The target is a DUF5072 family protein from Listeria.

Target sequence: MLERLSFTYIVQETVVRIEEQTDYPCLDFLPLRGEGAYFALETDEQEDVDSKTAWKTAYRYFIHAYAPTKAVLYAMIEQAEVSLRTKIALPPGYDIERQAGAGKQKMEMLAEDQFHAKIGFETVILHGDKMNF

Starting minibinder sequence: SRERRLRKAGNWLDFFEKQYDDFLNNEEYRERIGRMLKRRGALVADALEEAGPEAPALFERVLRGEPKADFEKLLRYSRRLEALYDAVRRAQ

Here is the predicted structure of the unmutated complex.
Amino acid sequence: MLERLSFTYIVQETVVRIEEQTDYPCLDFLPLRGEGAYFALETDEQEDVDSKTAWKTAYRYFIHAYAPTKAVLYAMIEQAEVSLRTKIALPPGYDIERQAGAGKQKMEMLAEDQFHAKIGFETVILHGDKMNF
Amino acid sequence: SRERRLRKAGNWLDFFEKQYDDFLNNEEYRERIGRMLKRRGALVADALEEAGPEAPALFERVLRGEPKADFEKLLRYSRRLEALYDAVRRAQ
Repeated sequence: MLERLSFTYIVQETVVRIEEQTDYPCLDFLPLRGEGAYFALETDEQEDVDSKTAWKTAYRYFIHAYAPTKAVLYAMIEQAEVSLRTKIALPPGYDIERQAGAGKQKMEMLAEDQFHAKIGFETVILHGDKMNF
Repeated sequence: SRERRLRKAGNWLDFFEKQYDDFLNNEEYRERIGRMLKRRGALVADALEEAGPEAPALFERVLRGEPKADFEKLLRYSRRLEALYDAVRRAQ
């Protein structure tokens, strides 16, 4: 049985993926100001999933997007979602059961030239098999 | 591609410009941004060099929290990058 991965590991790999496959910066924390066009990841919760056959951990987080216009915001959201259709890289022995949007999506105008979206996302990782002989 | 490199670098500089006051005045913020830019340094530096040969070194000094005058010089290179991006885009 492998130890569960740190939430920091999941966040860093997700940040790297978004930055590699979108046109925009991605922070691993929320900045003090929302100005500009960029992403930021915010951790939400980590939950061990009770399963009789496997050791699993669910990592839930939000992908924030900030943009000067609604059109840019929608383009950013599409780029981020496309970038995460492929599973992030993990060390040997770990496997991703699920990597997808989860929970609420929310969009708001913070100011005339400041738009914000908050998208719930979930990565569920298998790190042990309970059914071994 | 050259167009994608210029676009990404421009978006990073635009982000940095808008966040610069927080970057300058918040050590934790500066440290976090600095770590993230470490992996992107080659891309941003390559694009900045197209705007001017001294721009990469200037960017690195600004990232270390050097004088505001260096940041104002960096803004001129950011505008040159926008012009380069537009020119490359129009030619394609």

All structures and binding outcomes described here were predicted by computation, and none was measured.

The first variant combined two swaps in the binder's second helix, R to V at position 32 and R to F at position 40. R32 had rested against the target's F29, and R40 had formed a salt bridge with the target's E19. The model suggested that the pair left affinity far lower than before. No reliable bound structure emerged. Losing the charge pair may have mattered, but the two effects could not be separated, and the starting design remained the baseline.

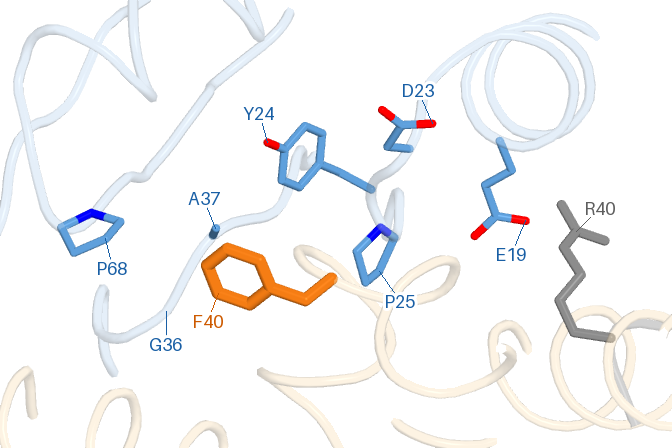
The R to F swap at position 40, overlaid on the earlier design's pose near target E19, D23, Y24 and P25, with the old side chain gray, the new one orange and target residues blue. In every panel, a dashed line is a polar contact in that particular model; the discussion ignores those that don't recur across predictions.

The next variant changed R to P at position 4 and F to N at position 15, both in the first helix. R4 had only grazed target Q21 and D23, whereas F15 had lain against P25, L27 and Y38. Together the swaps were expected to lower affinity sharply. The binder could not be placed with confidence. Proline can disturb a helix, and asparagine is a poor match for a hydrophobic patch, so either could have been responsible.

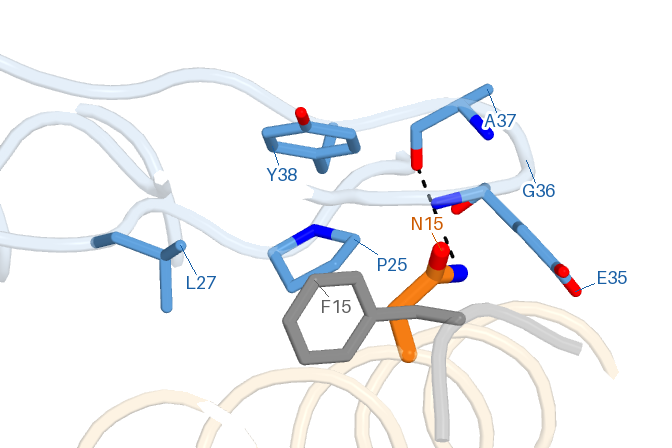
The F to N swap at position 15, with target P25, L27 and Y38.

Y to D at position 29 was paired with E to A at position 82. The binder's Y29, in the second helix, had touched the target's F29, while E82, in the fourth, had no consistent partner. The predicted result was a probable impairment. The binding arrangement became uncertain. Replacing an aromatic contact with a small charged group seemed the likelier cause, although it was not tested alone.

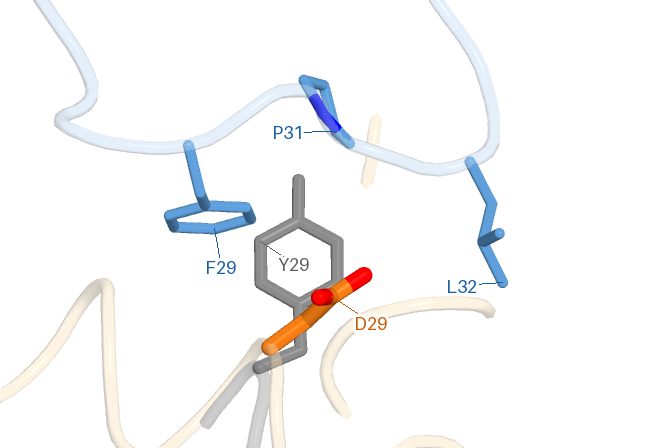
The Y to D swap at position 29, with target F29, P31 and L32.

Q to A at position 19 removed a first-helix side chain that had hydrogen-bonded to the backbone of target R33 and E35. This variant was predicted to bind more loosely than the baseline. A19 kept no steady contact, presumably because a methyl group could neither reach the target's loop nor hydrogen-bond to it.

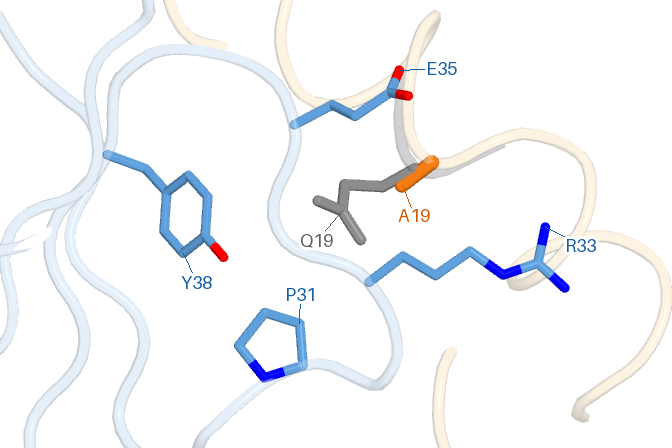
The Q to A swap at position 19, with target P31, R33, E35 and Y38.

Late in the first helix, D to P at position 22 replaced a residue that had touched target L32 and formed a salt bridge with R33. The modelled interface was plausibly more stable afterward. P22 nestled against both L32 and R33, and the binder's Y29 gained contact with L32. A compact nonpolar ring apparently suited this spot better than a carboxylate, even at the cost of the salt bridge. The variant became the baseline.

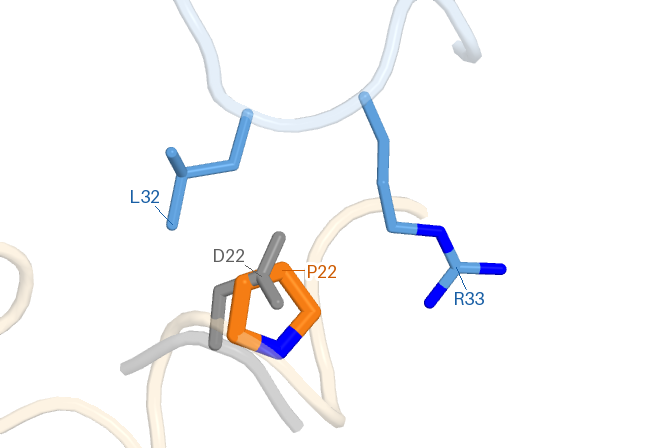
The D to P swap at position 22, with target L32 and R33.

M to F at position 36 altered a second-helix residue lying against target L27 and F29. With this swap introduced, predicted affinity held about steady. F36 met P25, C26 and L27 but not F29. Elsewhere, gains such as binder Q19 reaching target Y38 came with losses such as binder P22 leaving target R33. The changes may have cancelled out, and M36 was retained.

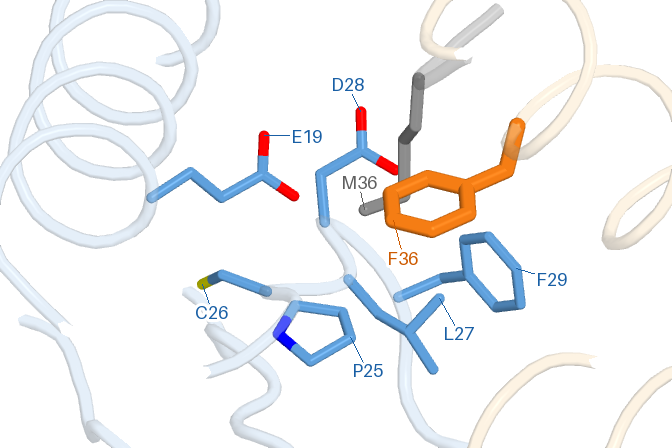
The M to F swap at position 36, with target P25, C26, L27 and F29.

K to A at position 18 shortened a first-helix side chain that had leaned on target E35 and G36. The model suggested that this left affinity higher than before. A18 only brushed R33 and E35, but binder F15 now reached target P31, and binder Y29 hydrogen-bonded to the backbone of L32, although K8 and R39 each lost a hydrogen bond. Removing bulk may have let the target's loop settle closer. The baseline now carried both A18 and P22.

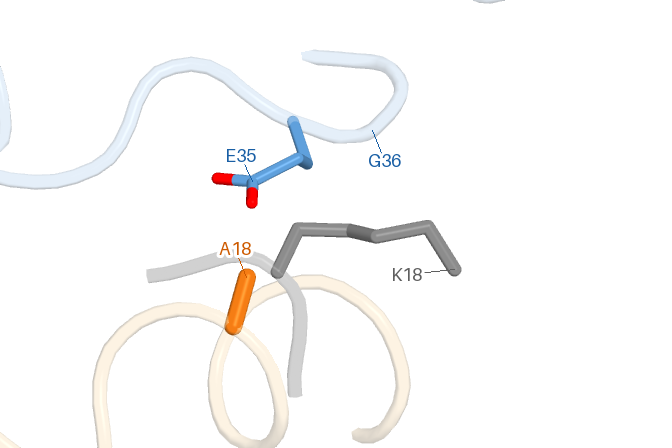
The K to A swap at position 18, with target E35 and G36.

Y to R at position 29 was then combined with R to F at position 40. In the baseline, Y29 touched target F29, P31 and L32 and hydrogen-bonded to the L32 backbone, while R40 paired with E19. These swaps were expected to lower affinity greatly. No dependable complex was obtained. An aromatic contact and a salt bridge had been removed at once, so neither could be singled out.

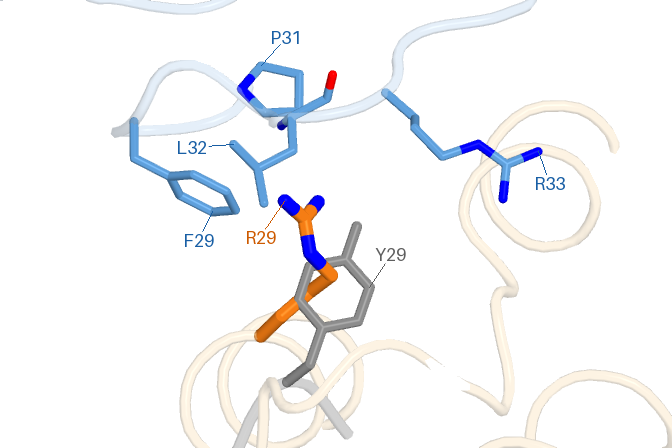
The Y to R swap at position 29, with target F29, P31, L32 and R33.

R to M at position 7 affected a first-helix residue that lay against target D23, formed a salt bridge with it and hydrogen-bonded to Y24. The prediction was a probable severe impairment. The model found no convincing placement for the binder. Methionine preserved much of arginine's length but none of its charge, suggesting that the polar tip was what counted.

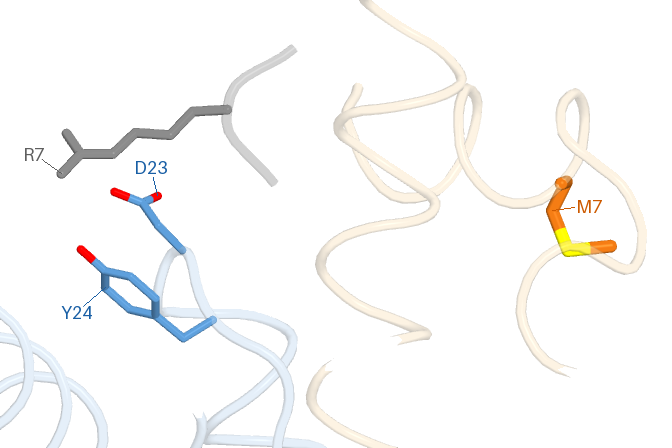
The R to M swap at position 7, overlaid on the earlier design's pose, with target D23 and Y24.

Q to W at position 19 replaced the glutamine that, in this baseline, touched target R33 and hydrogen-bonded to its backbone. Binding was predicted to be much looser. W19 spread across L27, P31, R33, G34 and Y38 and hydrogen-bonded to the backbone of E35. However, the binder's R7, F15 and P22 lost packing against D23, P31 and L32, respectively. The large ring may have made its own contacts by displacing others. Together with the alanine result, this pointed to a need for a medium-sized polar side chain.

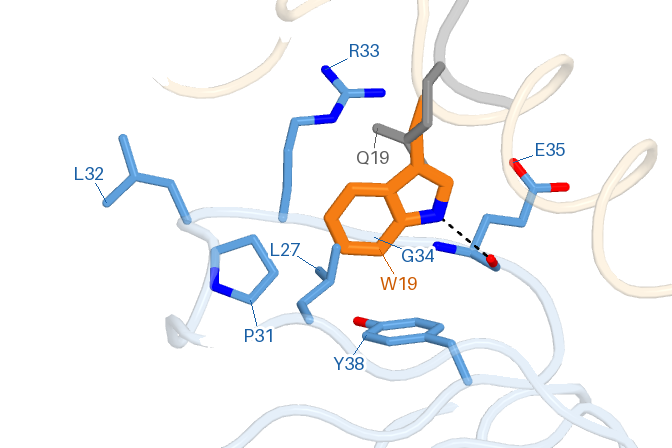
The Q to W swap at position 19, with target L27, P31, R33, G34, E35 and Y38.

R to A at position 7 truncated the arginine that engaged target D23 and Y24. The resulting interface was plausibly far less stable in the model. A7 scarcely reached D23, while binder F15 lost target Y38 and binder Q19 no longer lay against R33. As with methionine, the loss of arginine's salt bridge and hydrogen bond was the likely explanation.

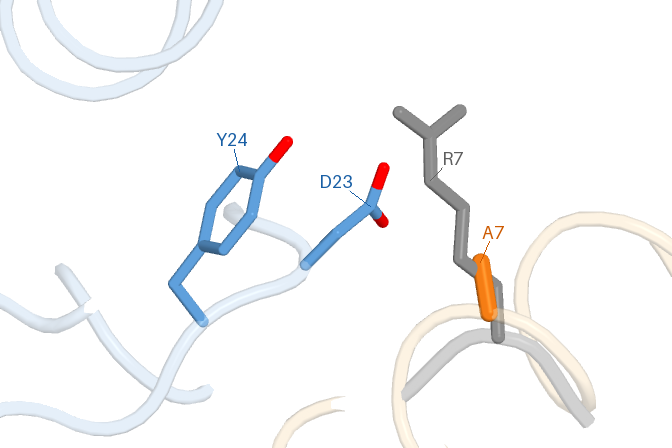
The R to A swap at position 7, with target D23 and Y24.

Y to K at position 29 exchanged the ring that contacted target F29, P31 and L32 for a flexible, charged chain. With lysine introduced, computed affinity fell steeply. The bound arrangement could not be established. This single swap suggested that the nonpolar stretch of the target's loop was poorly served by a charge, consistent with the paired variants containing aspartate or arginine here.

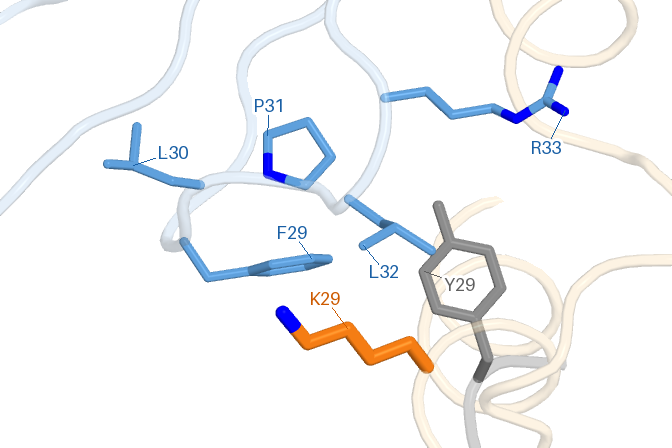
The Y to K swap at position 29, with target F29, P31, L32 and R33.

A to I at position 18 enlarged a residue that had only light contact with target R33 and E35. The model suggested that this left affinity lower than before. I18 pressed against E35, while binder R7 and Q19 lost packing against D23 and R33, respectively. Isoleucine and lysine had both touched E35 and both fared worse than alanine, so this position probably needed room more than another contact.

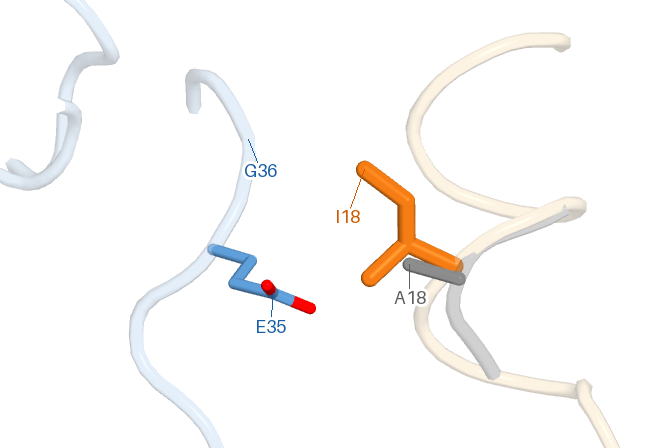
The A to I swap at position 18, with target E35 and G36.

N to H at position 11 changed a first-helix residue that hydrogen-bonded to the backbone of target D23 and rested against Y24. The swap was expected to lower affinity substantially. H11 touched Y24 and P25 but lacked the hydrogen bond. New backbone bonds from binder K8 to target E19 and from binder R40 to target C26 apparently did not compensate. Asparagine's short amide probably offered a geometry that the ring could not reproduce.

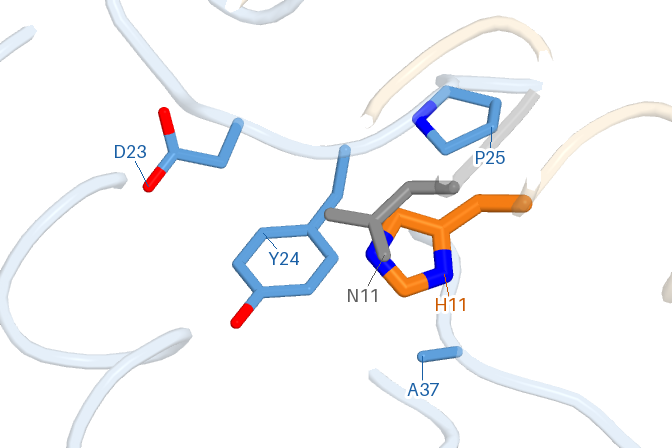
The N to H swap at position 11, with target D23, Y24 and P25.

F to L at position 15 substituted a smaller hydrophobic side chain for the ring lying among target P25, L27, P31 and Y38. The predicted effect was a probable large impairment. L15 kept P25, L27 and Y38 but missed P31. Neighboring contacts also shifted, with binder N11 moving from Y24 to P25 and binder M36 from F29 to D28. Hydrophobicity alone seemed insufficient, and the patch probably required the breadth of an aromatic ring.

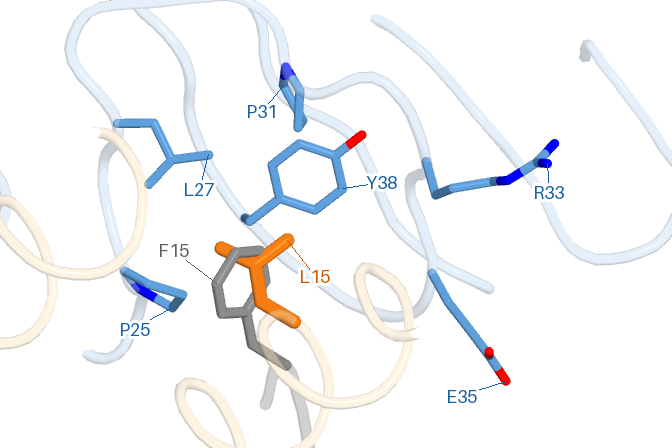
The F to L swap at position 15, with target P25, L27, P31 and Y38.

Y to F at position 29 removed only the hydroxyl from the residue that touched target F29, P31 and L32 and hydrogen-bonded to the L32 backbone. The variant was predicted to bind far more loosely than the baseline. The new phenylalanine made no persistent contact with the target at all. The hydroxyl had probably held the ring in place, which would explain why neither a plain ring nor a charged replacement served.

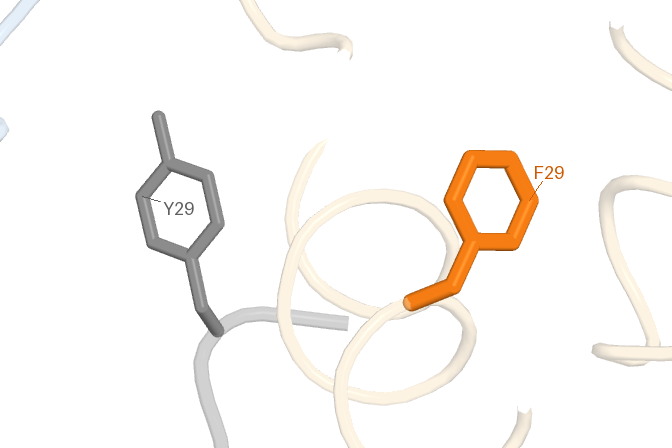
The Y to F swap at position 29, with the old binder overlaid on the new pose and no target residue near enough to draw.

Two first-helix swaps were made together, W to Y at position 12 and D to E at position 21. W12 had rested on target P25, and D21 had only skimmed R33. The modelled interface was plausibly more stable than that of the baseline. Y12 contacted both Y24 and P25, and E21 formed a salt bridge with R33. Binder K8 gained backbone hydrogen bonds to E19 and T22, and M36 traded F29 for P25, while R7 lost some packing against D23. The smaller ring may have fitted better and the longer acid reached farther, but neither swap was tested alone. Both were kept.

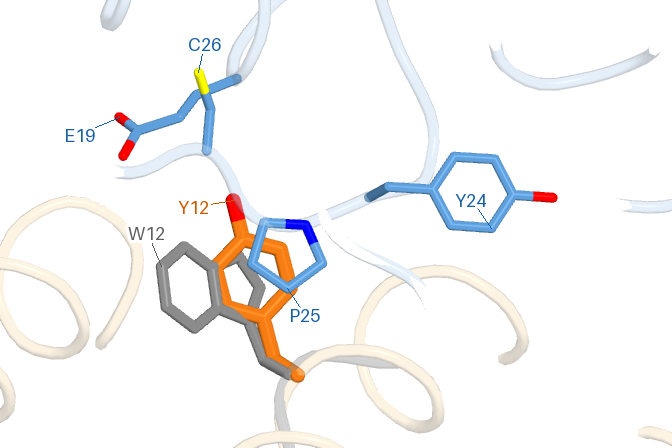
The W to Y swap at position 12, with target E19, Y24, P25 and C26.

This variant was the best overall, differing from the start by Y12, A18, E21 and P22. Its interface was modelled with confidence, and it was predicted to bind far better than the starting design.

Final sequence: SRERRLRKAGNYLDFFEAQYEPFLNNEEYRERIGRMLKRRGALVADALEEAGPEAPALFERVLRGEPKADFEKLLRYSRRLEALYDAVRRAQ

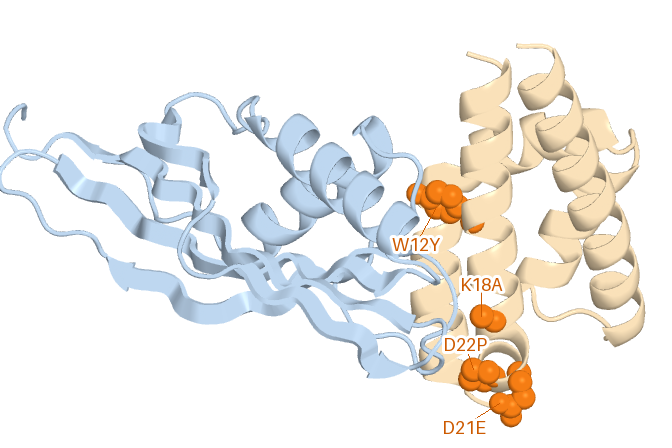
The whole final complex, with the target pale blue, the binder pale orange and side chains that differ from the start shown as orange spheres.

The predictions favored a binder that followed the target's long loop, matching its charges, its nonpolar patches and its exposed backbone. The clearest requirements in the binder were R7 to pair with target D23, N11 to hydrogen-bond to the D23 backbone, F15 to span P25, L27, P31 and Y38, Q19 to reach the R33 backbone, and Y29 to supply both a ring and a hydroxyl at P31 and L32. A small residue was preferred at position 18 and proline over aspartate at 22, while Y12 and E21 were supported only as a pair. Position 36 accepted either methionine or phenylalanine. Binder K8, R39 and R40 engaged the target around acidic E19 and E20, although their individual importance was not established.

The predictions argued against removing the charge at position 7, shrinking the ring at 15, adding bulk at 11, 18 or 19, truncating Q19, and replacing Y29 with a charged residue or even phenylalanine. They favored side chains that fitted without disturbing their neighbors over those that simply touched more of the target.